Interviewer: The target is a metallopeptidase family protein from Acidobacteriota.

Target sequence: MTRASRIPPREFESLVEEALAAVPERFRRYLENVVVVVEEEPSDEDFGETDTPDDHELFGIFRGAPYFDRQRFISDLPGQIAVFRGPILRSCETRGEAVREIRDTVVHELGHVLGLDDEEMPY

Starting binder: PPEKLADFEFLFRISEFAEKRGPKYAKYGDLIIEMLEQGKSPSEILEDPTIQEGYEEVKKAQQ

Co-folded model of the target and the binder:
Amino acid sequence: MTRASRIPPREFESLVEEALAAVPERFRRYLENVVVVVEEEPSDEDFGETDTPDDHELFGIFRGAPYFDRQRFISDLPGQIAVFRGPILRSCETRGEAVREIRDTVVHELGHVLGLDDEEMPY
Amino acid sequence: PPEKLADFEFLFRISEFAEKRGPKYAKYGDLIIEMLEQGKSPSEILEDPTIQEGYEEVKKAQQ
């Protein structure tokens, strides 16, 4: 049994790439102008941007304008999804749990790419 | 509330199901994308009868 804490940065990056490759083809257009990066820890600004309490872990963040805003308002700047290795590995005991958490994080951040958030809002 | 993102996650799972099962199920994924492009919320999309059919198919597949 491989413990999640033993997943090195390069292997973690490969797991993120696998999660991205599993995204259904129909959703891949929304990631075409999005850079996905692995970062070790969120910053204080990341906690502020997501309204995450400082006693909670933050597994990922989307930075940039949502897809539908970029399509309509002539921005070539890519959006960015950051996946945070430290928080995810601390929350998981096994490699299998880490794989599932990475996949869940990618899907969650794709929702933010599409302009969705964790609060109920009219559309 | 978190259920707005949770509704998106269900739509995402329906799209995963459609892709894995082949062209017969393509209508669910295609409609989800069409409705998102129209600006509908995940909750509104889940209320669509065709999407509800797809949701039931995912539930059956999960056993």

Designer: All structures and binding outcomes here are computed, not measured.

Interviewer: The first mutant is K4E+F8Y. Binder Lys4 grazes target Leu116 and Met121, while Phe8 sits against target Phe27, Val107, Leu110, Gly111, Leu114 and Leu116. What happens?

Designer: Predicted binding is far weaker, with no reliable placement of the binder. A tyrosine hydroxyl may be unwelcome in that greasy pocket, though the charge reversal could also contribute.

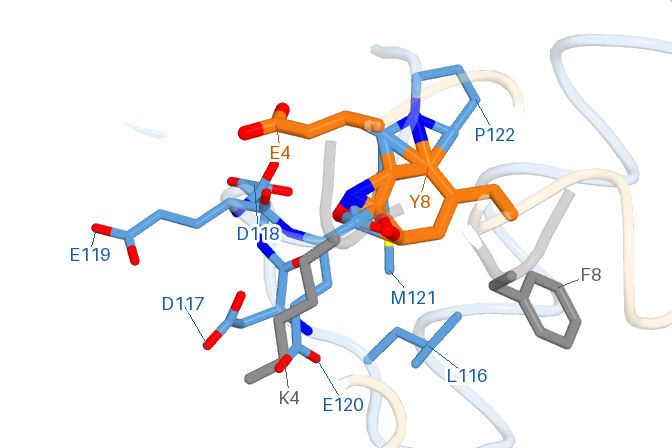
K4E+F8Y near target Leu116 and Met121, with old side chains gray, new ones orange and target residues blue. Throughout, dashed lines are the polar contacts of just the one model drawn; the text goes by what most predictions agree on, which may be fewer bonds.

Interviewer: And I33G? Ile33, on the binder's second helix, rests on target Arg26, Phe27 and Tyr30.

Designer: The modelled interface deteriorates. Glycine only brushes Arg26 and Tyr30, and binder Ala26 loses its backbone hydrogen bond to target Arg26. Removing the side chain probably leaves a hollow and loosens the helix.

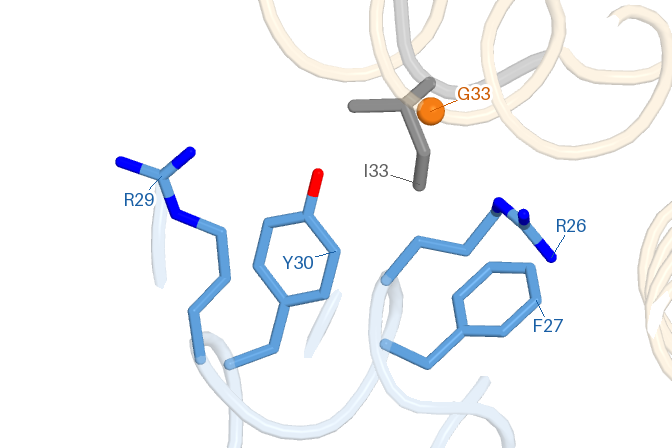
I33G beside target Arg26, Phe27 and Tyr30.

Interviewer: E37D shortens an acid that forms a salt bridge with target Arg29, hydrogen-bonds to Tyr30 and touches Phe68.

Designer: Predicted binding is stronger, so this becomes the baseline. Aspartate keeps both polar bonds and lets go of Phe68, while binder Lys4 gains contact with target Glu120. A shorter side chain may hold those bonds with less loss of freedom.

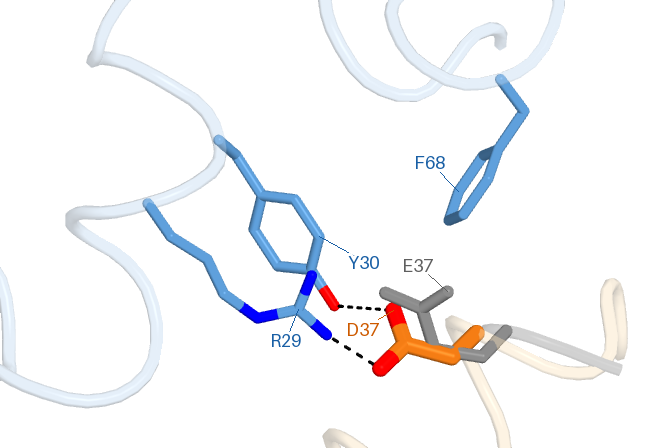
E37D with target Arg29, Tyr30 and Phe68.

Interviewer: What about I33L+D37E? Ile33 lies on target Arg26, Phe27 and Tyr30, and Asp37 bonds to Arg29 and Tyr30.

Designer: The predicted effect is strongly negative, and no dependable complex emerges. This is simply the starting binder with Leu33, so isoleucine's particular branching seems to matter. The baseline stays.

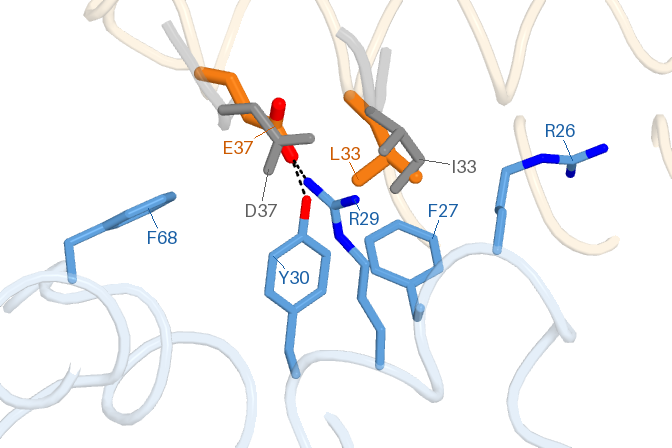
I33L+D37E facing target Arg26, Phe27, Arg29 and Tyr30.

Interviewer: D37G removes the side chain that holds target Arg29 and Tyr30. How does it fare?

Designer: It is much less likely to bind, by the model, and its position is uncertain. Glycine can supply neither side-chain bond, which suggests that the acid is an anchor.

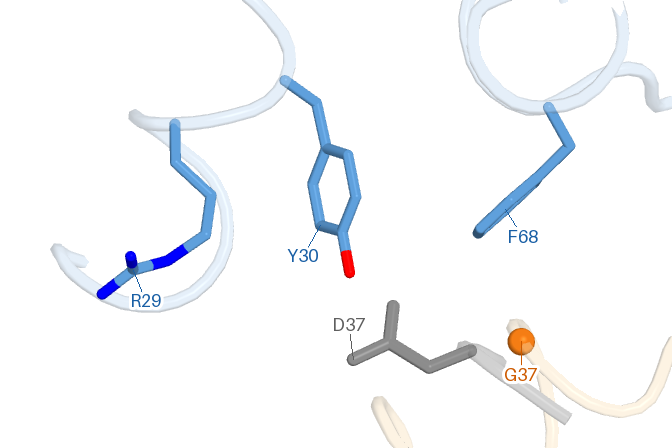
D37G near target Arg29 and Tyr30.

Interviewer: Take E16M+E19Q. Both binder glutamates touch target Pro24. Glu16 also pairs with Arg103, and Glu19 hydrogen-bonds to the backbone of Glu25.

Designer: Together they are predicted to impair binding severely, leaving no trustworthy arrangement. Losing negative charge near the target's arginines is a plausible cause, but I can't separate the mutations.

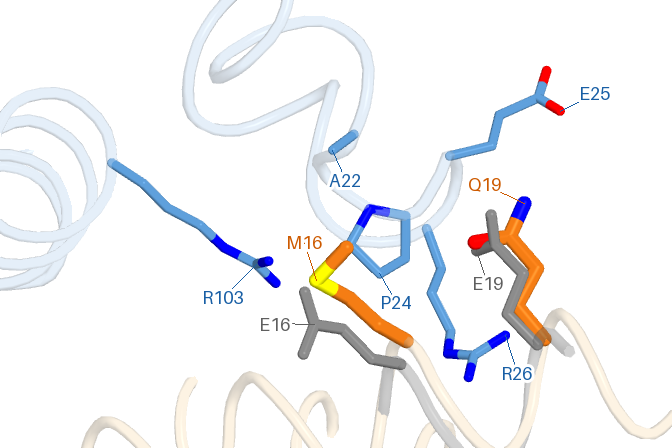
E16M+E19Q around target Pro24, Glu25 and Arg103.

Interviewer: Pro42, on the binder's third helix, leans on target Leu116. What does P42F do?

Designer: The modelled interface deteriorates sharply, and the binder finds no settled position. The ring may be too bulky, or proline may be needed to start that helix.

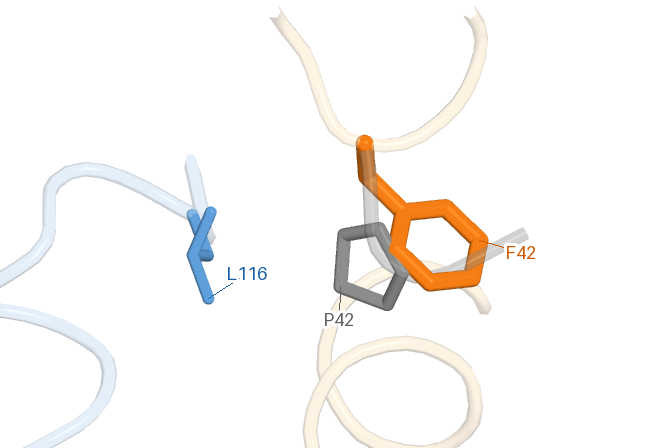
P42F next to target Leu116.

Interviewer: In P1L+F8N, binder Pro1 has no lasting contact, while Phe8 fills the target pocket around Phe27, Leu110 and Leu116.

Designer: Predicted binding is much weaker, without a credible complex. I suspect Asn8, which is small and polar for such a hydrophobic site, though it isn't tested alone.

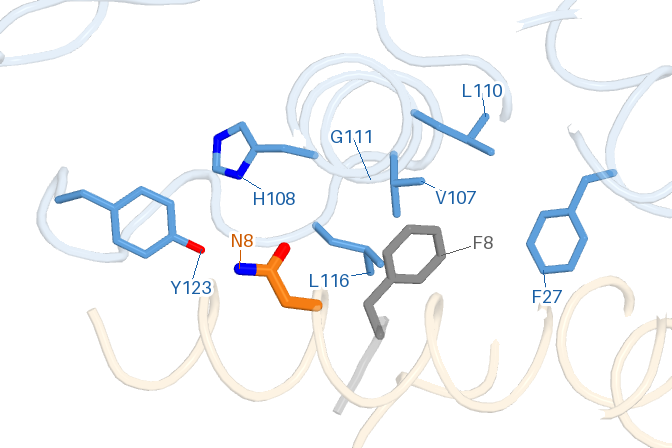
F8N, with the mutant laid onto the earlier design's pose, among target Phe27, Val107, Leu110 and Leu116.

Interviewer: And F12E? Binder Phe12 nestles against target Val23, Pro24, Phe27, Val107 and Leu110.

Designer: The predicted effect is heavily negative, and the model can't place the binder with confidence. Glutamate would give up the ring's packing and bury a charge among nonpolar residues, both probably costly.

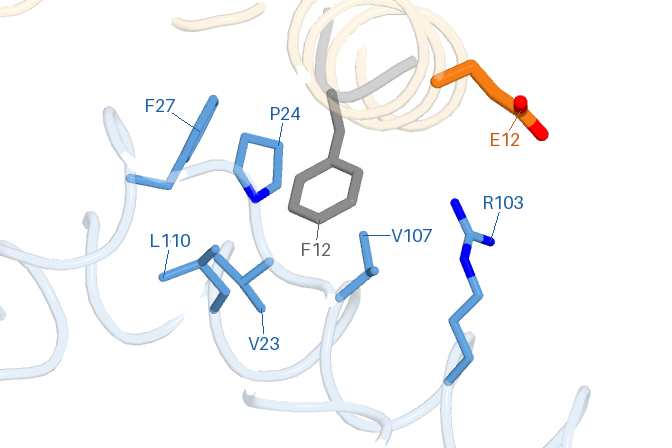
F12E, with the mutant laid onto the earlier design's pose, by target Val23, Pro24, Phe27 and Leu110.

Interviewer: L5M+F12W changes that same ring, along with binder Leu5, which touches target His108 in the baseline.

Designer: This mutant is less likely to bind, by the model. Met5 keeps His108 and adds target Gly111, His112 and Leu116, but binder Lys4 leaves target Glu120. Trp12 has the same partners as phenylalanine. It may crowd them, though the contacts don't show why the pair falls short.

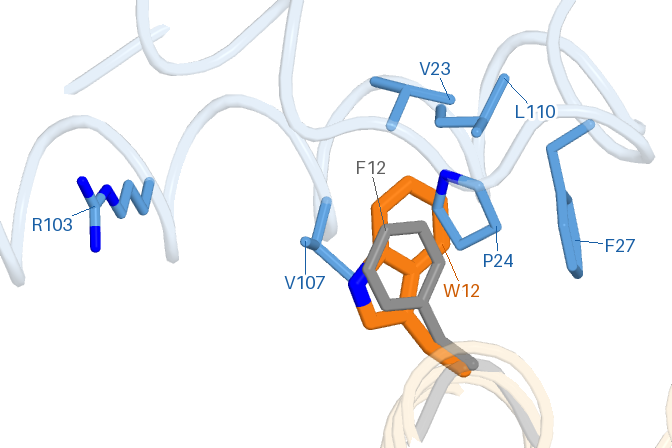
F12W against target Val23, Pro24, Phe27, Val107 and Leu110.

Interviewer: Binder Asp30 forms a salt bridge with target Arg26. What follows from D30K?

Designer: It is predicted to impair binding. Lysine still touches Arg26, but the bridge disappears, as does the backbone hydrogen bond from binder Ala26. Binder Phe8 and Lys4 also lose target Val107 and Glu120, respectively. Repulsion between the positive charges probably shifts the fit.

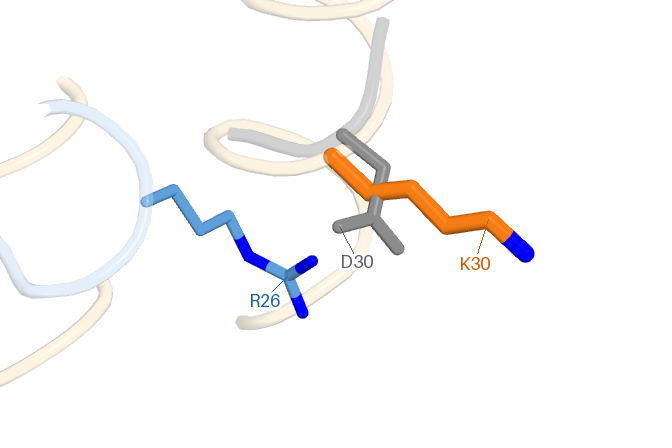
D30K beside target Arg26.

Interviewer: How about P1I+G29A? Binder Pro1 has no stable partner, and Gly29 just skims target Arg26.

Designer: Predicted binding is far weaker. Ile1 stays free, while Ala29 presses on target Arg26 and binder Ala26 loses its backbone bond to that arginine. The added methyl may get in the way, but a role for Ile1 can't be excluded.

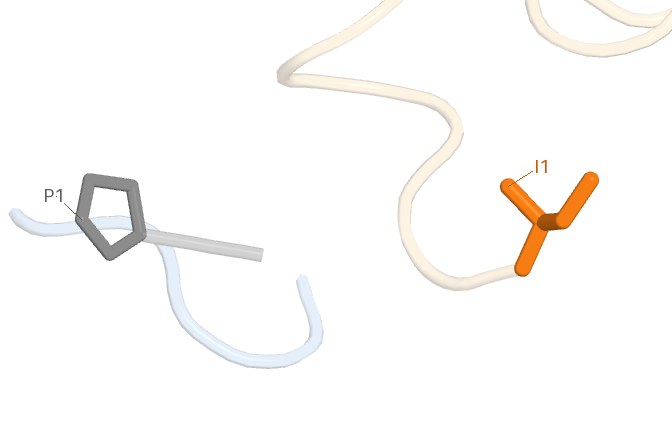
P1I, with the old binder laid onto the new pose and no target residue near enough to draw.

Interviewer: F12P puts proline where the binder's ring meets target Val23, Pro24, Phe27, Val107 and Leu110.

Designer: The modelled interface deteriorates badly, with no convincing binding position. Proline probably both disrupts the first helix and leaves the hydrophobic patch uncovered.

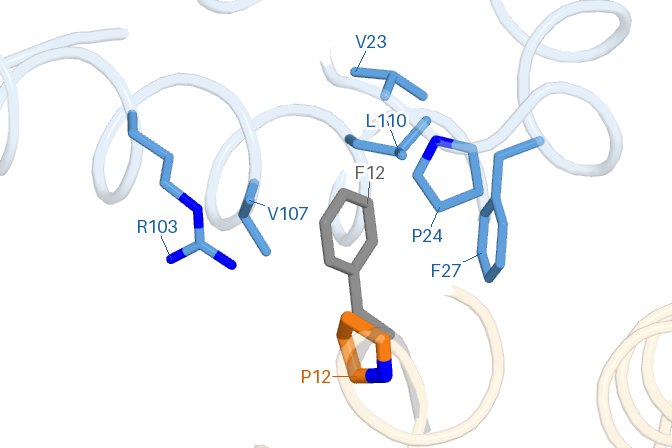
F12P, with the mutant laid onto the earlier design's pose, near target Pro24, Phe27 and Leu110.

Interviewer: What does L5M do alone, replacing the leucine that touches target His108?

Designer: The predicted effect is positive, and it joins Asp37 in the baseline. Methionine reaches target His108, Gly111, His112, Leu116 and Asp117, although binder Ser15 slips off target Pro24. The longer, flexible chain seems to follow this surface better. It also points to Trp12 as the liability in L5M+F12W.

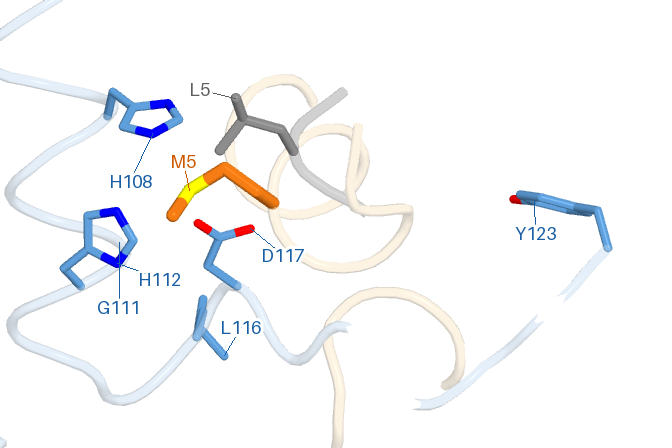
L5M with target His108, Gly111, His112, Leu116 and Asp117.

Interviewer: Consider F8L+D37Y. Binder Phe8 occupies the pocket around target Phe27 and Leu110, and Asp37 bonds to Arg29 and Tyr30.

Designer: The pair is far less likely to bind, by the model, and yields no reliable structure for the complex. Leucine may underfill the pocket, and tyrosine cannot form the salt bridge. Either could be responsible.

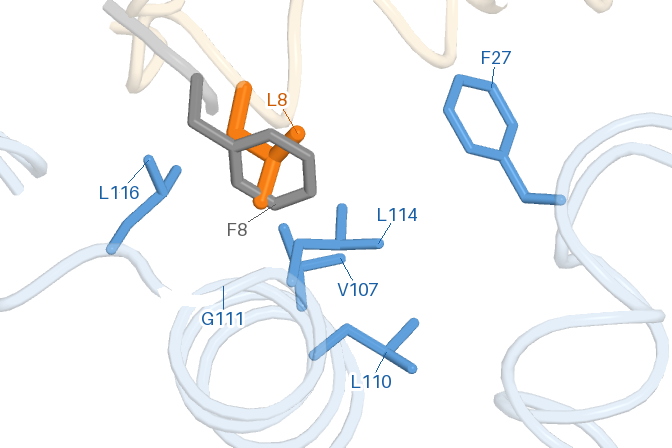
F8L among target Phe27, Val107, Leu110, Leu114 and Leu116.

Interviewer: In E9K+S15V, binder Glu9 starts with a hydrogen bond to target His108, and Ser15 rests on Phe27.

Designer: These are predicted to improve binding, and both enter the baseline. Lys9 keeps a hydrogen bond to His108 and also lies against it. Val15 covers target Pro24, Arg26 and Phe27, though binder Ile33 and Leu36 lose target Tyr30 and Phe27, respectively. Extra nonpolar contact from either new residue could explain the gain.

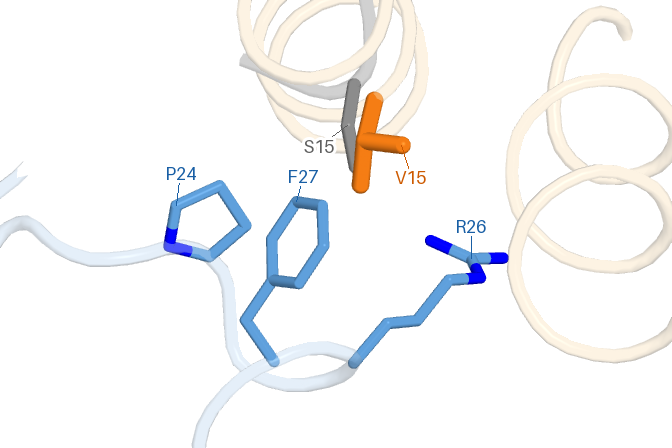
S15V against target Pro24, Arg26 and Phe27.

Interviewer: And E3D, where binder Glu3 only grazes target Glu119?

Designer: Predicted binding is essentially unchanged, so the baseline keeps Glu3. Aspartate makes no lasting contact, and this peripheral position seems to contribute little with either acid.

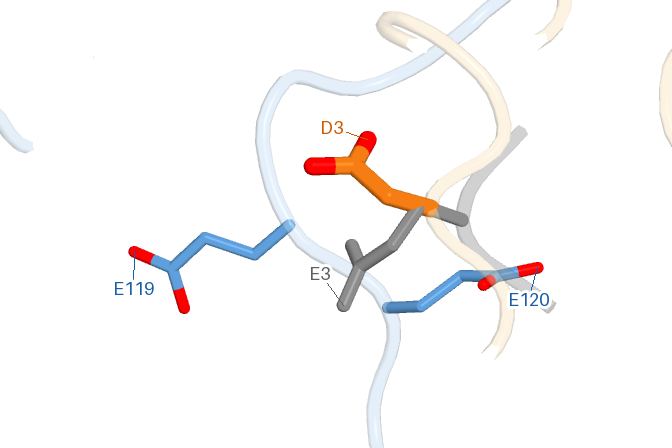
E3D near target Glu119 and Glu120.

Interviewer: What about F10I+F12Y? Binder Phe10 has no regular target contact, while Phe12 sits on Val23, Pro24, Phe27, Val107 and Leu110.

Designer: The modelled interface improves, and both mutations are kept. Ile10 remains out of contact and Tyr12 has the same partners, so the contacts don't explain the gain or show which mutation provides it. Tyrosine does preserve the ring shape that seems to suit this patch.

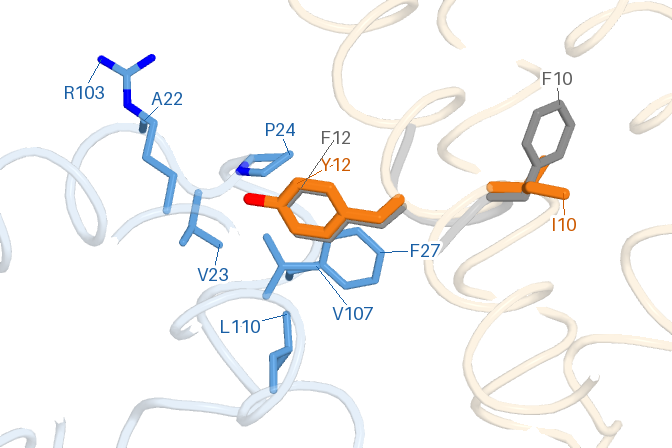
F10I+F12Y, with target Val23, Pro24, Phe27, Val107 and Leu110.

Interviewer: Which design is best overall?

Designer: That one, which carries L5M+E9K+F10I+F12Y+S15V+E37D. Its predicted binding is far stronger than the starting binder's, and its interface is modelled with confidence.

Final binder: PPEKMADFKILYRIVEFAEKRGPKYAKYGDLIIEMLDQGKSPSEILEDPTIQEGYEEVKKAQQ

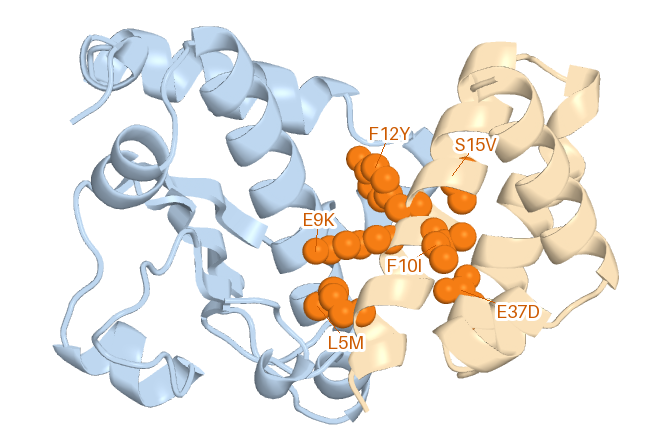
The whole final complex, with the target pale blue, the binder pale orange and side chains that differ from the start as orange spheres.

Interviewer: So what does this target want from a binder?

Designer: The predictions favor a hydrophobic face on the binder's first helix. Phe8 fills the pocket by target Phe27, Leu110 and Leu116, and every replacement fares poorly, though always alongside another mutation. Position 12 suits phenylalanine or tyrosine, and Met5 extends the face across target His108 and His112. Lys9 and Val15 are favored as a pair.

Around that core, the predictions favor acids facing the target's arginines: binder Asp30 for Arg26, and Asp37, in preference to glutamate, for Arg29 and Tyr30. Binder Glu16 and Glu19 are worth keeping, with Glu19 also pairing with target Arg26 in the final model. Binder Ile33 suits target Arg26 and Phe27, and compact Pro42 suits Leu116.

They argue against glutamate, proline or tryptophan at binder position 12, lysine at 30, glycine or leucine at 33, glycine at 37 and phenylalanine at 42. Less certainly, they also discourage adding a side chain at binder Gly29.